Designing a minibinder for a Lactococcus DUF1934 protein

The target is a DUF1934 domain-containing protein from Lactococcus. Its binding site is built almost entirely of beta strands carrying a mix of hydrophobic, polar and charged side chains.

Target sequence: MIMEIIIRNRIKIDQQEELVKEIHQGELKKGEHQTLLKYQNAANEKVLLKFDENEVIMTRFAKRPIKMHFHPEIPSLTEYEGLGELSILTNALSIDHESRTIKINYQLSQGAQKIADYHLRIDWREQNVEGETNG

The starting design is a 72-residue minibinder: MRRFVFRSREEDGVAWMVADVDEDGNARIRAYLFDDDGFPQSMLEAERPGDWTEEDLRREFRRRVEEVRRQQ

A model of the two together, with the target as the first chain:
């Protein structure tokens, strides 16, 4: 199913904020136990979002896959080439299938040093694409 | 100590640099690149001795943004 995927990401570093908003064309696939959203970012890297009721796993396929696991009770690690391991602490996670919205508040750290706080919102909706939509 | 923040919104991401310059002019630079969705792409930290001015730092920021673009 062709979807419009809207990413709103508020990044906070040292009292400074940057709000990023992107709209992607992608696909939704519902499996037995989890839902999959996929799209390509502006660098033409495939991005997969896998989620159920409790967690979100995002995989970005750069030269080496970068996997970010968001779970409100389990801190996780992500490997970033050149920097080593970064820690992800998920402070709040909301997955709402009815409103088709995911909200993730998380903190990114390197060792004991906090790098950034994120307020991430992901919305998806059916894309009304003329020419691809049959009556 | 004086802190300078440089940010540039690019088509394919966000470049962000924070520089702390002490009383002797030495700079501690933290540079971040985030992709178009705001996820980390690259990060580095460096200490640079010298007499750094805001103009010098702005030039360094632009140089780093250009260098990262070429790697892509």
């Amino acid at each position: 199913m062709i979807m419009e995927i809207i990413i709103r990401n508020r990044i906070k570093i040292d009292q400074q904020e940057e709000l990023v908003k992107e709209i992607h064309q992608g696909e939704l696939k519902k499996g037995e136990h989890q839902t999959l959203l996929k799209y390509q970012n502006a660098a033409n890297e495939k991005v997969l979002l896998k989620f159920d009721e409790n967690e979100v796993i995002m995989t970005r396929f750069a030269k080496r896959p970068i996997k970010m696991h968001f779970h409100p009770e389990i801190p996780s690690l992500t490997e970033y080439e050149g920097l080593g391991e970064l820690s992800i602490l998920t402070n709040a996670l909301s997955i709402d299938h009815e409103s088709r919205t995911i909200k993730i508040n998380y903190q990114l750290s390197q060792g004991a040093q906090k790098i950034a706080d994120y307020h991430l919102r992901i919305d998806w909706r059916e894309q009304n694409v003329e020419g691809e939509t049959n009556g | 100590m004086r802190r300078f923040v440089f940010r540039s919104r690019e088509e394919d991401g966000v470049a962000w640099m924070v520089a702390d310059v002490d009383e002797d002019g030495n700079a501690r630079i933290r540079a971040y690149l985030f992709d178009d969705d705001g996820f980390p792409q690259s990060m580095l930290e460096a200490e640079r001795p010298g007499d750094w001015t805001e103009e010098d730092l702005r030039r360094e920021f632009r140089r780093r943004v250009e260098e990262v673009r070429r790697q892509q």

All structures and binding outcomes here are computed predictions, with no measurements behind them. Each variant is made from and compared with the baseline, the best design so far. Its changes carry forward only if it becomes the new baseline.

Variant 1. What do Y32R, P40Y and Q41M do to the starting design?

Result: The variant is far less likely to bind, by the model. In the baseline, binder Tyr32 on strand 3 rests against target Ile13 and Ile115, the binder's loop residue Pro40 meets target Tyr80 and Leu108, and binder Gln41 on strand 4 only grazes the site. The variant cannot be placed reliably, and no one change can be blamed.

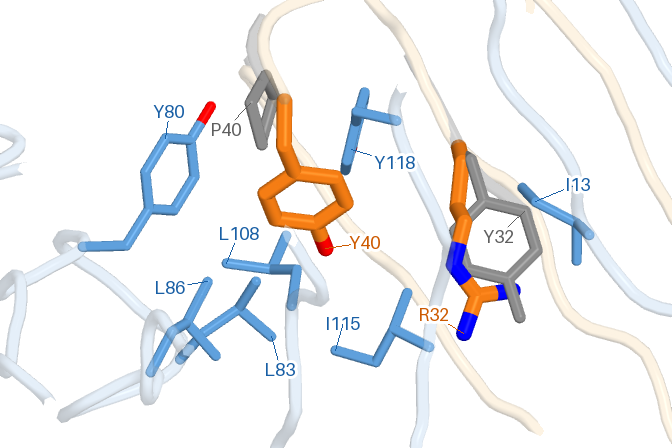
P40Y and Y32R overlaid on the baseline pose near target Ile13, Tyr80, Leu108 and Ile115, with old side chains gray, new ones orange and target residues blue. The close-ups each come from a single predicted structure, whose polar contacts are dashed; some don't hold up in repeat predictions, and the text doesn't count them.

Variant 2. How do Y32H, F34A and F39W fare together?

Result: This is a much poorer predicted binder. Besides altering binder Tyr32, it removes the strand 3 ring that touches target Ile11, Ile13 and Tyr118, and enlarges the loop ring lying against target Met58 and Leu120. No dependable pose emerges to show the new contacts.

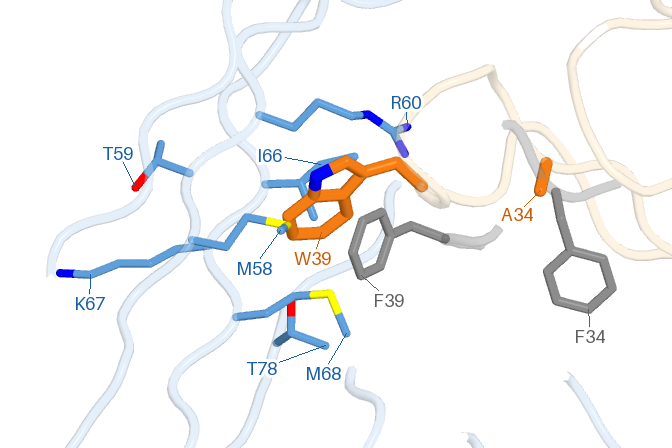
F39W and F34A overlaid on the baseline pose, with target Met58, Arg60, Ile66 and Met68.

Variant 3. What happens with P40N alone?

Result: Predicted binding is far weaker, and the pose is uncertain. Proline restricts the binder's loop while offering a nonpolar ring to target Tyr80 and Leu108. Flexible, polar asparagine probably serves neither role.

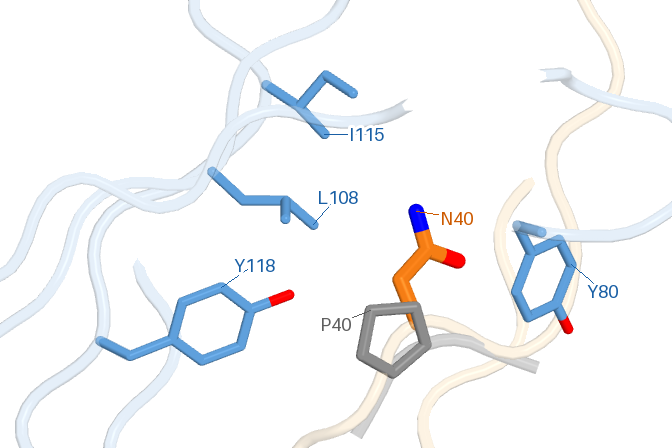
P40N overlaid on the baseline pose near target Tyr80 and Leu108.

Variant 4. What is the effect of F39D?

Result: The variant is predicted to bind more weakly. Binder Phe39 contacts target Met58 and Leu120, nonpolar neighbours that would do little to repay aspartate for shedding its water. That explanation is an inference, since the new complex has no settled arrangement.

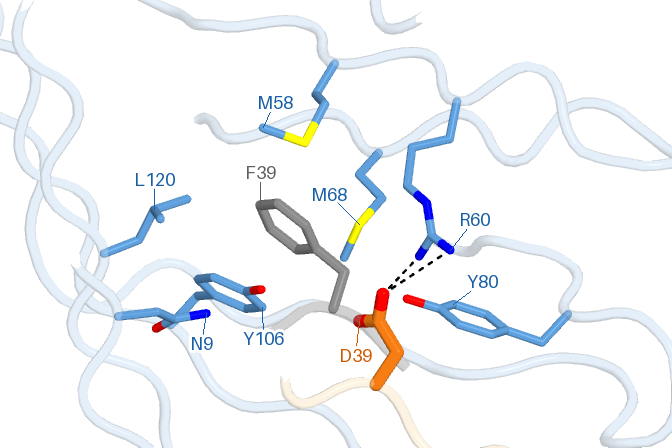
F39D with target Met58, Arg60, Met68 and Leu120.

Variant 5. How does Y32N compare with the baseline?

Result: By the model, binding becomes much less likely. No reliable pose is found, but asparagine is presumably too small and polar to cover target Ile13 and Ile115 as the tyrosine ring does.

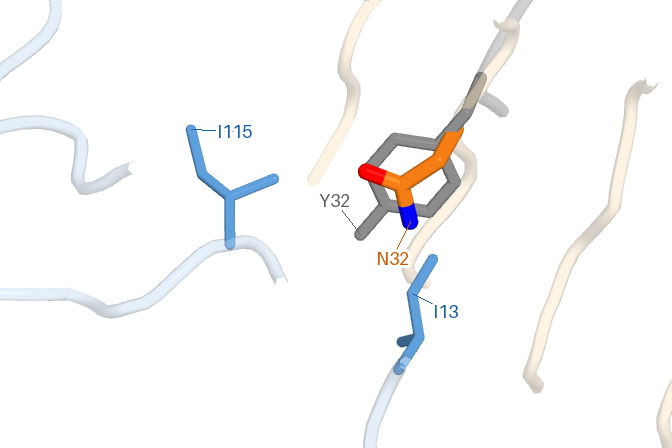
Y32N beside target Ile13 and Ile115.

Variant 6. What follows from F34V?

Result: It makes a far poorer predicted binder, with no clear placement. Valine is still hydrophobic, so the likely problem is reach: it is much shorter than the phenylalanine spanning target Ile11, Ile13 and Tyr118.

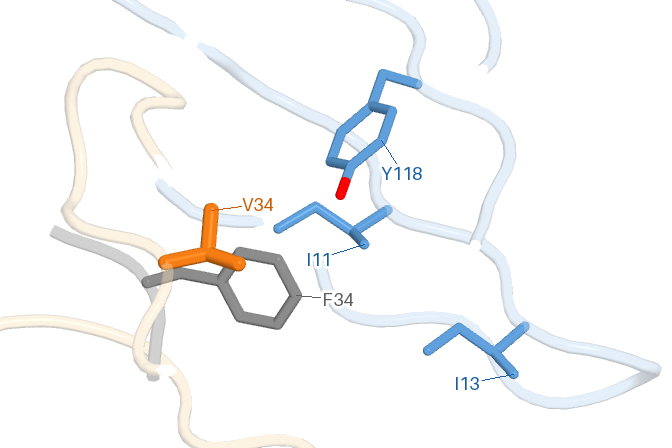
F34V among target Ile11, Ile13 and Tyr118.

Variant 7. What does R3L do?

Result: The design is predicted to bind much more weakly. Binder Arg3 on strand 1 forms a salt bridge with Asp14 in a target loop. Leucine cannot pair with that charge, which may explain the loss, though the variant's pose is unresolved.

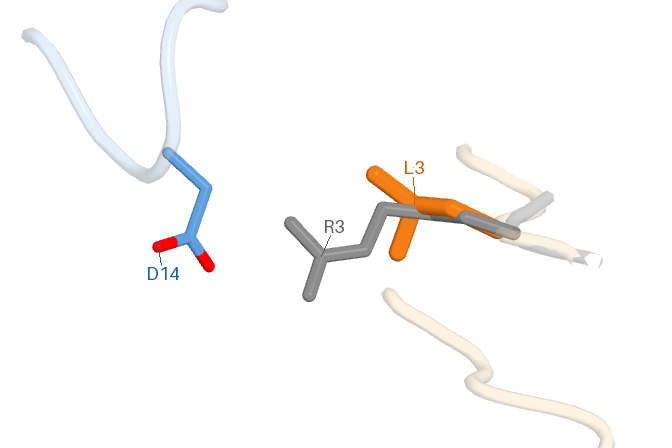
R3L overlaid on the baseline pose beside target Asp14.

Variant 8. How does the design respond to D37L?

Result: It is far more likely to bind, by the model, and becomes the baseline. In the binder's loop, Asp37 touches target Ile7 and hydrogen-bonds to target His24 and Tyr39. Leu37 instead nestles among target Ile7, Met58 and Leu120, with a hydrogen bond from its backbone to target Tyr106. Burying leucine in this nonpolar patch probably outweighs the lost polar bonds.

The pose also shifts. Binder Asp36 is no longer close to the like charge of target Glu22, and binder Phe34 trades target Ile13 and Tyr118 for Ile115, so some of the benefit may be indirect.

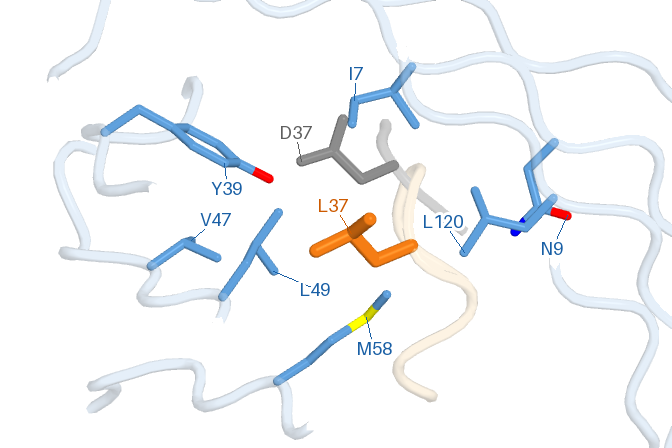
D37L, with the old binder overlaid on the new pose, near target Ile7, Tyr39, Met58 and Leu120.

Variant 9. What comes of combining W16F, D36F and Q41L?

Result: This is a better predicted binder, and all three changes join D37L in the baseline. On binder strand 2, Phe16 keeps tryptophan's contacts with target Ile11, Ile13, Gln16 and Glu18, giving up Glu17. Binder Phe36 lies against target Val20 and Glu22, whereas aspartate touches target Ile7 and Glu22 and hydrogen-bonds to His24. Binder Leu41 gains a hydrogen bond from its backbone to target Tyr80. Removing an acid beside target Glu22 plausibly helps, but the contributions cannot be separated.

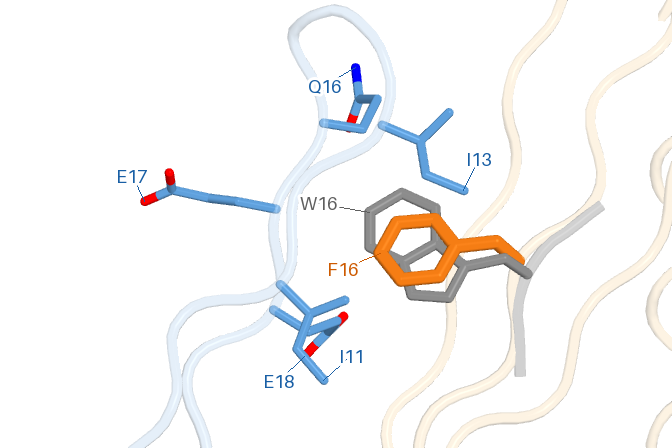
W16F with target Ile11, Ile13, Gln16, Glu17 and Glu18.

Variant 10. Where does D35E leave the design?

Result: Predicted binding is much weaker. Either acid at this binder loop position forms a salt bridge with target Arg60, so that contact does not explain the outcome. Nearby, binder Phe36 loses its backbone hydrogen bond to target Asn9 and binder Phe39 leaves target Met58, suggesting that the longer side chain displaces the loop.

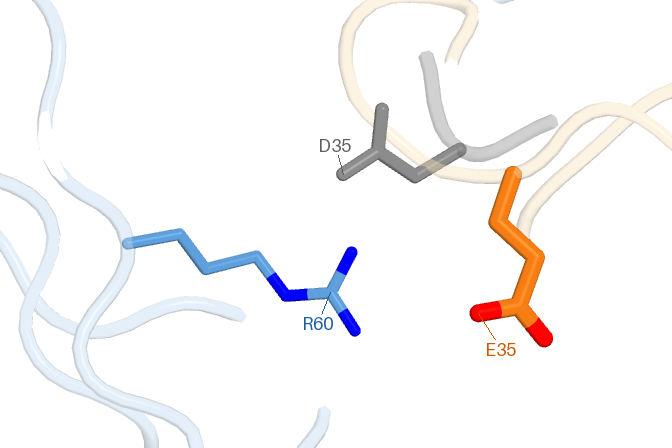
D35E beside target Arg60.

Variant 11. What happens with F16W, F36D and L37E?

Result: The model makes this variant far less likely to bind. Binder positions 16 and 36 revert to their starting residues, with Trp16 missing target Ile11 and Asp36 close to the negative charge of target Glu22. Binder Glu37 hydrogen-bonds to target His24 and Tyr39 but gives up Met58 and Leu120. Repulsion and lost hydrophobic burial may both contribute.

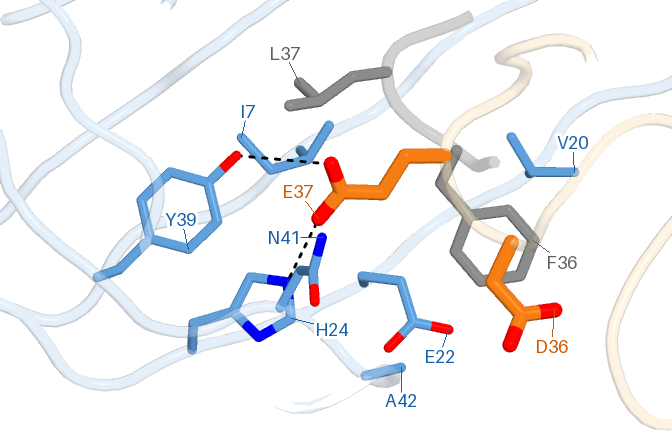
L37E and F36D near target Ile7, Val20, Glu22, His24 and Tyr39.

Variant 12. How do R7N, L37E and F39A perform together?

Result: They give a much poorer predicted binder. On binder strand 1, Asn7 keeps a hydrogen bond to the backbone of target Glu17, but replaces arginine's salt bridge to target Glu18 with a hydrogen bond. Binder Glu37 leaves leucine's nonpolar patch for target Arg60. Binder Ala39 touches only target Tyr80, whereas Phe39 covers target Met58 through Arg60 and Ile66 through Met68. Any of these losses could matter.

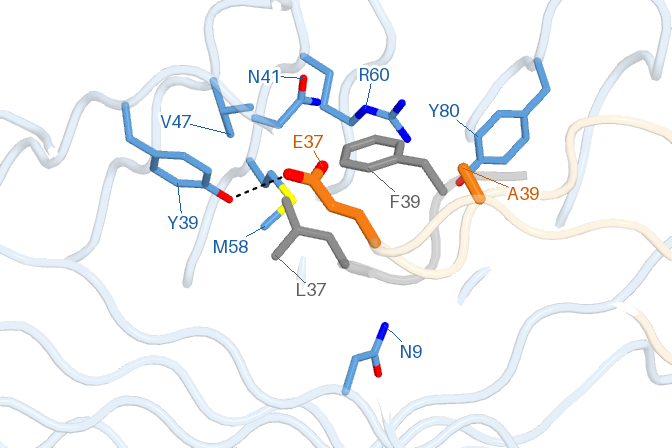
L37E and F39A with target Asn9, Met58, Arg60 and Tyr80.

Variant 13. What is the outcome of R7A, P40I and L41R?

Result: The variant is expected to bind far more weakly. Alanine cannot reproduce the bonds from binder Arg7 to target Gln16, Glu17 and Glu18, and the other changes replace binder Pro40 and Leu41, both touching target Tyr80. The new pose is unreliable, and the cause remains open.

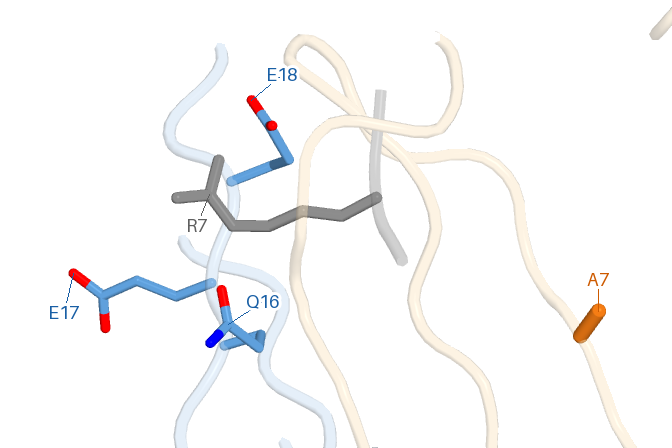
R7A overlaid on the baseline pose near target Gln16, Glu17 and Glu18.

Variant 14. How does F34L fare?

Result: Binding is less likely, by the model. In this baseline, binder Phe34 reaches target Ile11, Ile115 and Tyr118, while leucine retains only Ile115. Binder Leu37 also loses contact with target Ile7 and Asn9. As with valine, a smaller hydrophobic side chain seems unable to fill the ring's space.

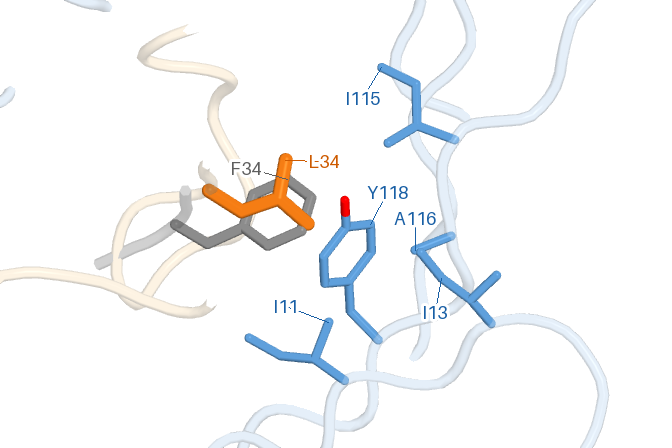
F34L among target Ile11, Ile13, Ile115 and Tyr118.

Variant 15. What do R3Y, F16H and F36P produce?

Result: Together they yield a far poorer predicted binder. Binder Tyr3 makes no lasting contact, although binder Arg30 takes over the salt bridge to target Asp14. Binder His16 keeps target Ile13 and Gln16 but loses Ile11 and Glu18. Binder Pro36 preserves phenylalanine's contacts, which points tentatively to the other two changes.

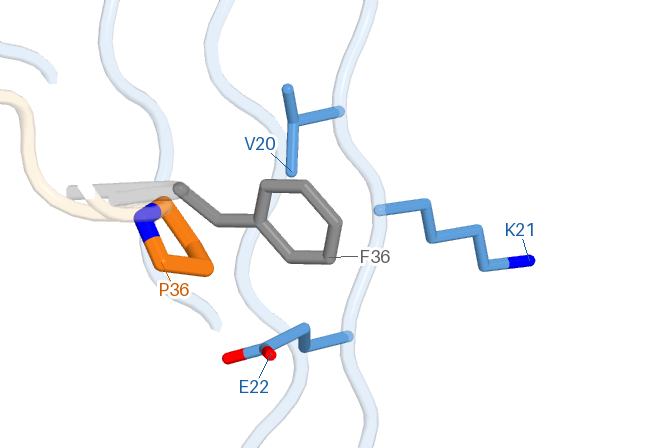
F36P beside target Val20, Lys21 and Glu22.

Variant 16. What is the effect of Y32L?

Result: The design is predicted to bind much more weakly. Binder Tyr32 covers target Ile13 and Ile115, but leucine merely brushes Ile13. Hydrophobic character alone appears insufficient without the ring's length and flat face.

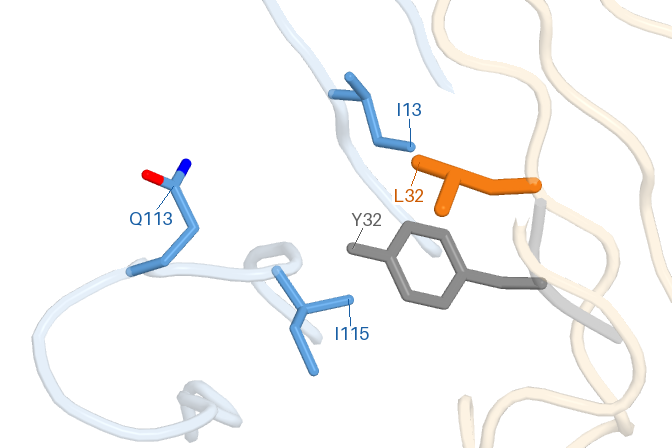
Y32L near target Ile13, Gln113 and Ile115.

Variant 17. How does M43R compare with the baseline?

Result: By the model, it is far less likely to bind. Met43 on binder strand 4 sits against target Leu83, Leu86 and Ile115. Arginine exchanges these contacts for a hydrogen bond to target Gln110, apparently poor compensation for uncovering a nonpolar patch.

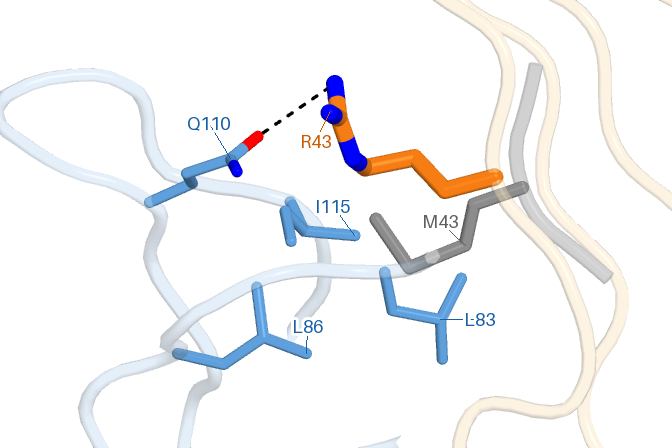
M43R with target Leu83, Leu86, Gln110 and Ile115.

Variant 18. What follows from L37N?

Result: This is a poorer predicted binder. Binder Asn37 keeps the backbone hydrogen bond to target Asn9 but loses the one to Tyr106, along with leucine's contacts to target Ile7, Met58 and Leu120. Since asparagine is neutral, leucine's advantage probably comes from filling the patch as well as from lacking a charge.

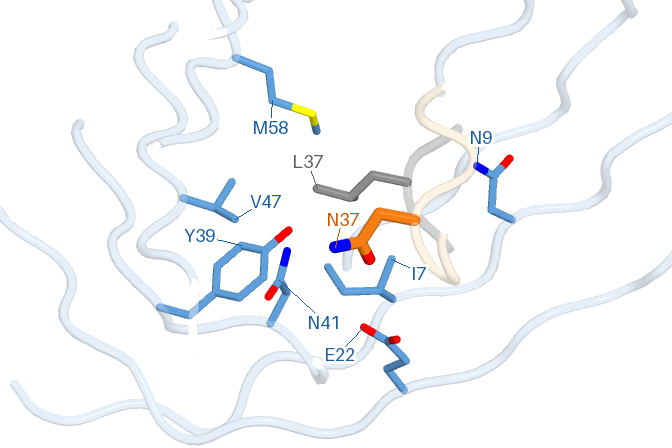
L37N near target Ile7, Asn9, Tyr39 and Met58.

Variant 19. What does Y32K do?

Result: Modelled binding is far weaker, with no trustworthy pose. Lysine is long, but its flexible, charged side chain is presumably a poor substitute for a ring over target Ile13 and Ile115.

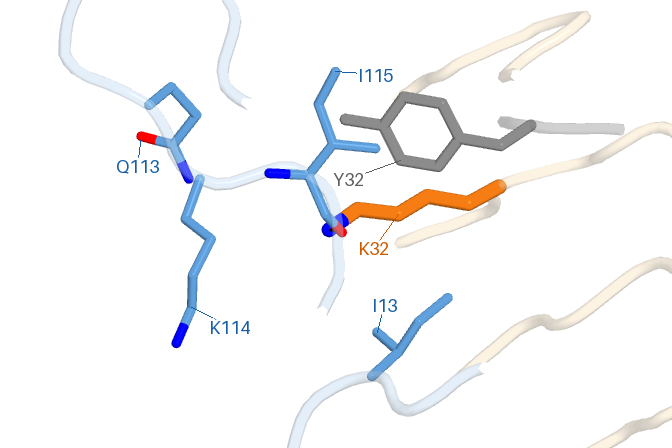
Y32K near target Ile13, Lys114 and Ile115.

The best design overall is variant 9, which carries W16F, D36F, D37L and Q41L. It is a far better predicted binder than the starting design, and its interface is modelled with confidence.

Final sequence: MRRFVFRSREEDGVAFMVADVDEDGNARIRAYLFDFLGFPLSMLEAERPGDWTEEDLRREFRRRVEEVRRQQ

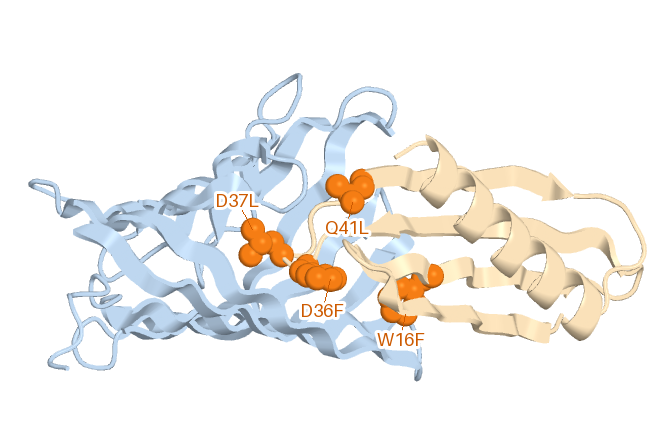
The whole final complex, with the target pale blue, the binder pale orange and side chains that differ from the start as orange spheres.

The predictions favor a binder loop that lays nonpolar side chains against the target's strands. The clearest gain is leucine at binder position 37, facing target Ile7, Met58 and Leu120. In the same loop, the model prefers phenylalanine at 39 near target Met58, proline at 40 against target Tyr80 and Leu108, and aspartate at 35 paired with target Arg60.

On the binder's strands, the predictions favor large aromatic rings at 32 and 34, covering target Ile11, Ile13, Ile115 and Tyr118 between them, and nonpolar methionine at 43 against target Leu83 and Leu86. Binder Arg3 complements target Asp14. Binder Arg7 does the same for target Glu18, although it is tested only alongside other changes, as are binder Phe16, Phe36 and Leu41.

By these predictions, the things to avoid are polar or charged side chains on the hydrophobic patches, smaller or non-aromatic replacements at binder positions 32 and 34, loss of the positive charge at 3, a longer acid at 35, and probably an acid beside target Glu22.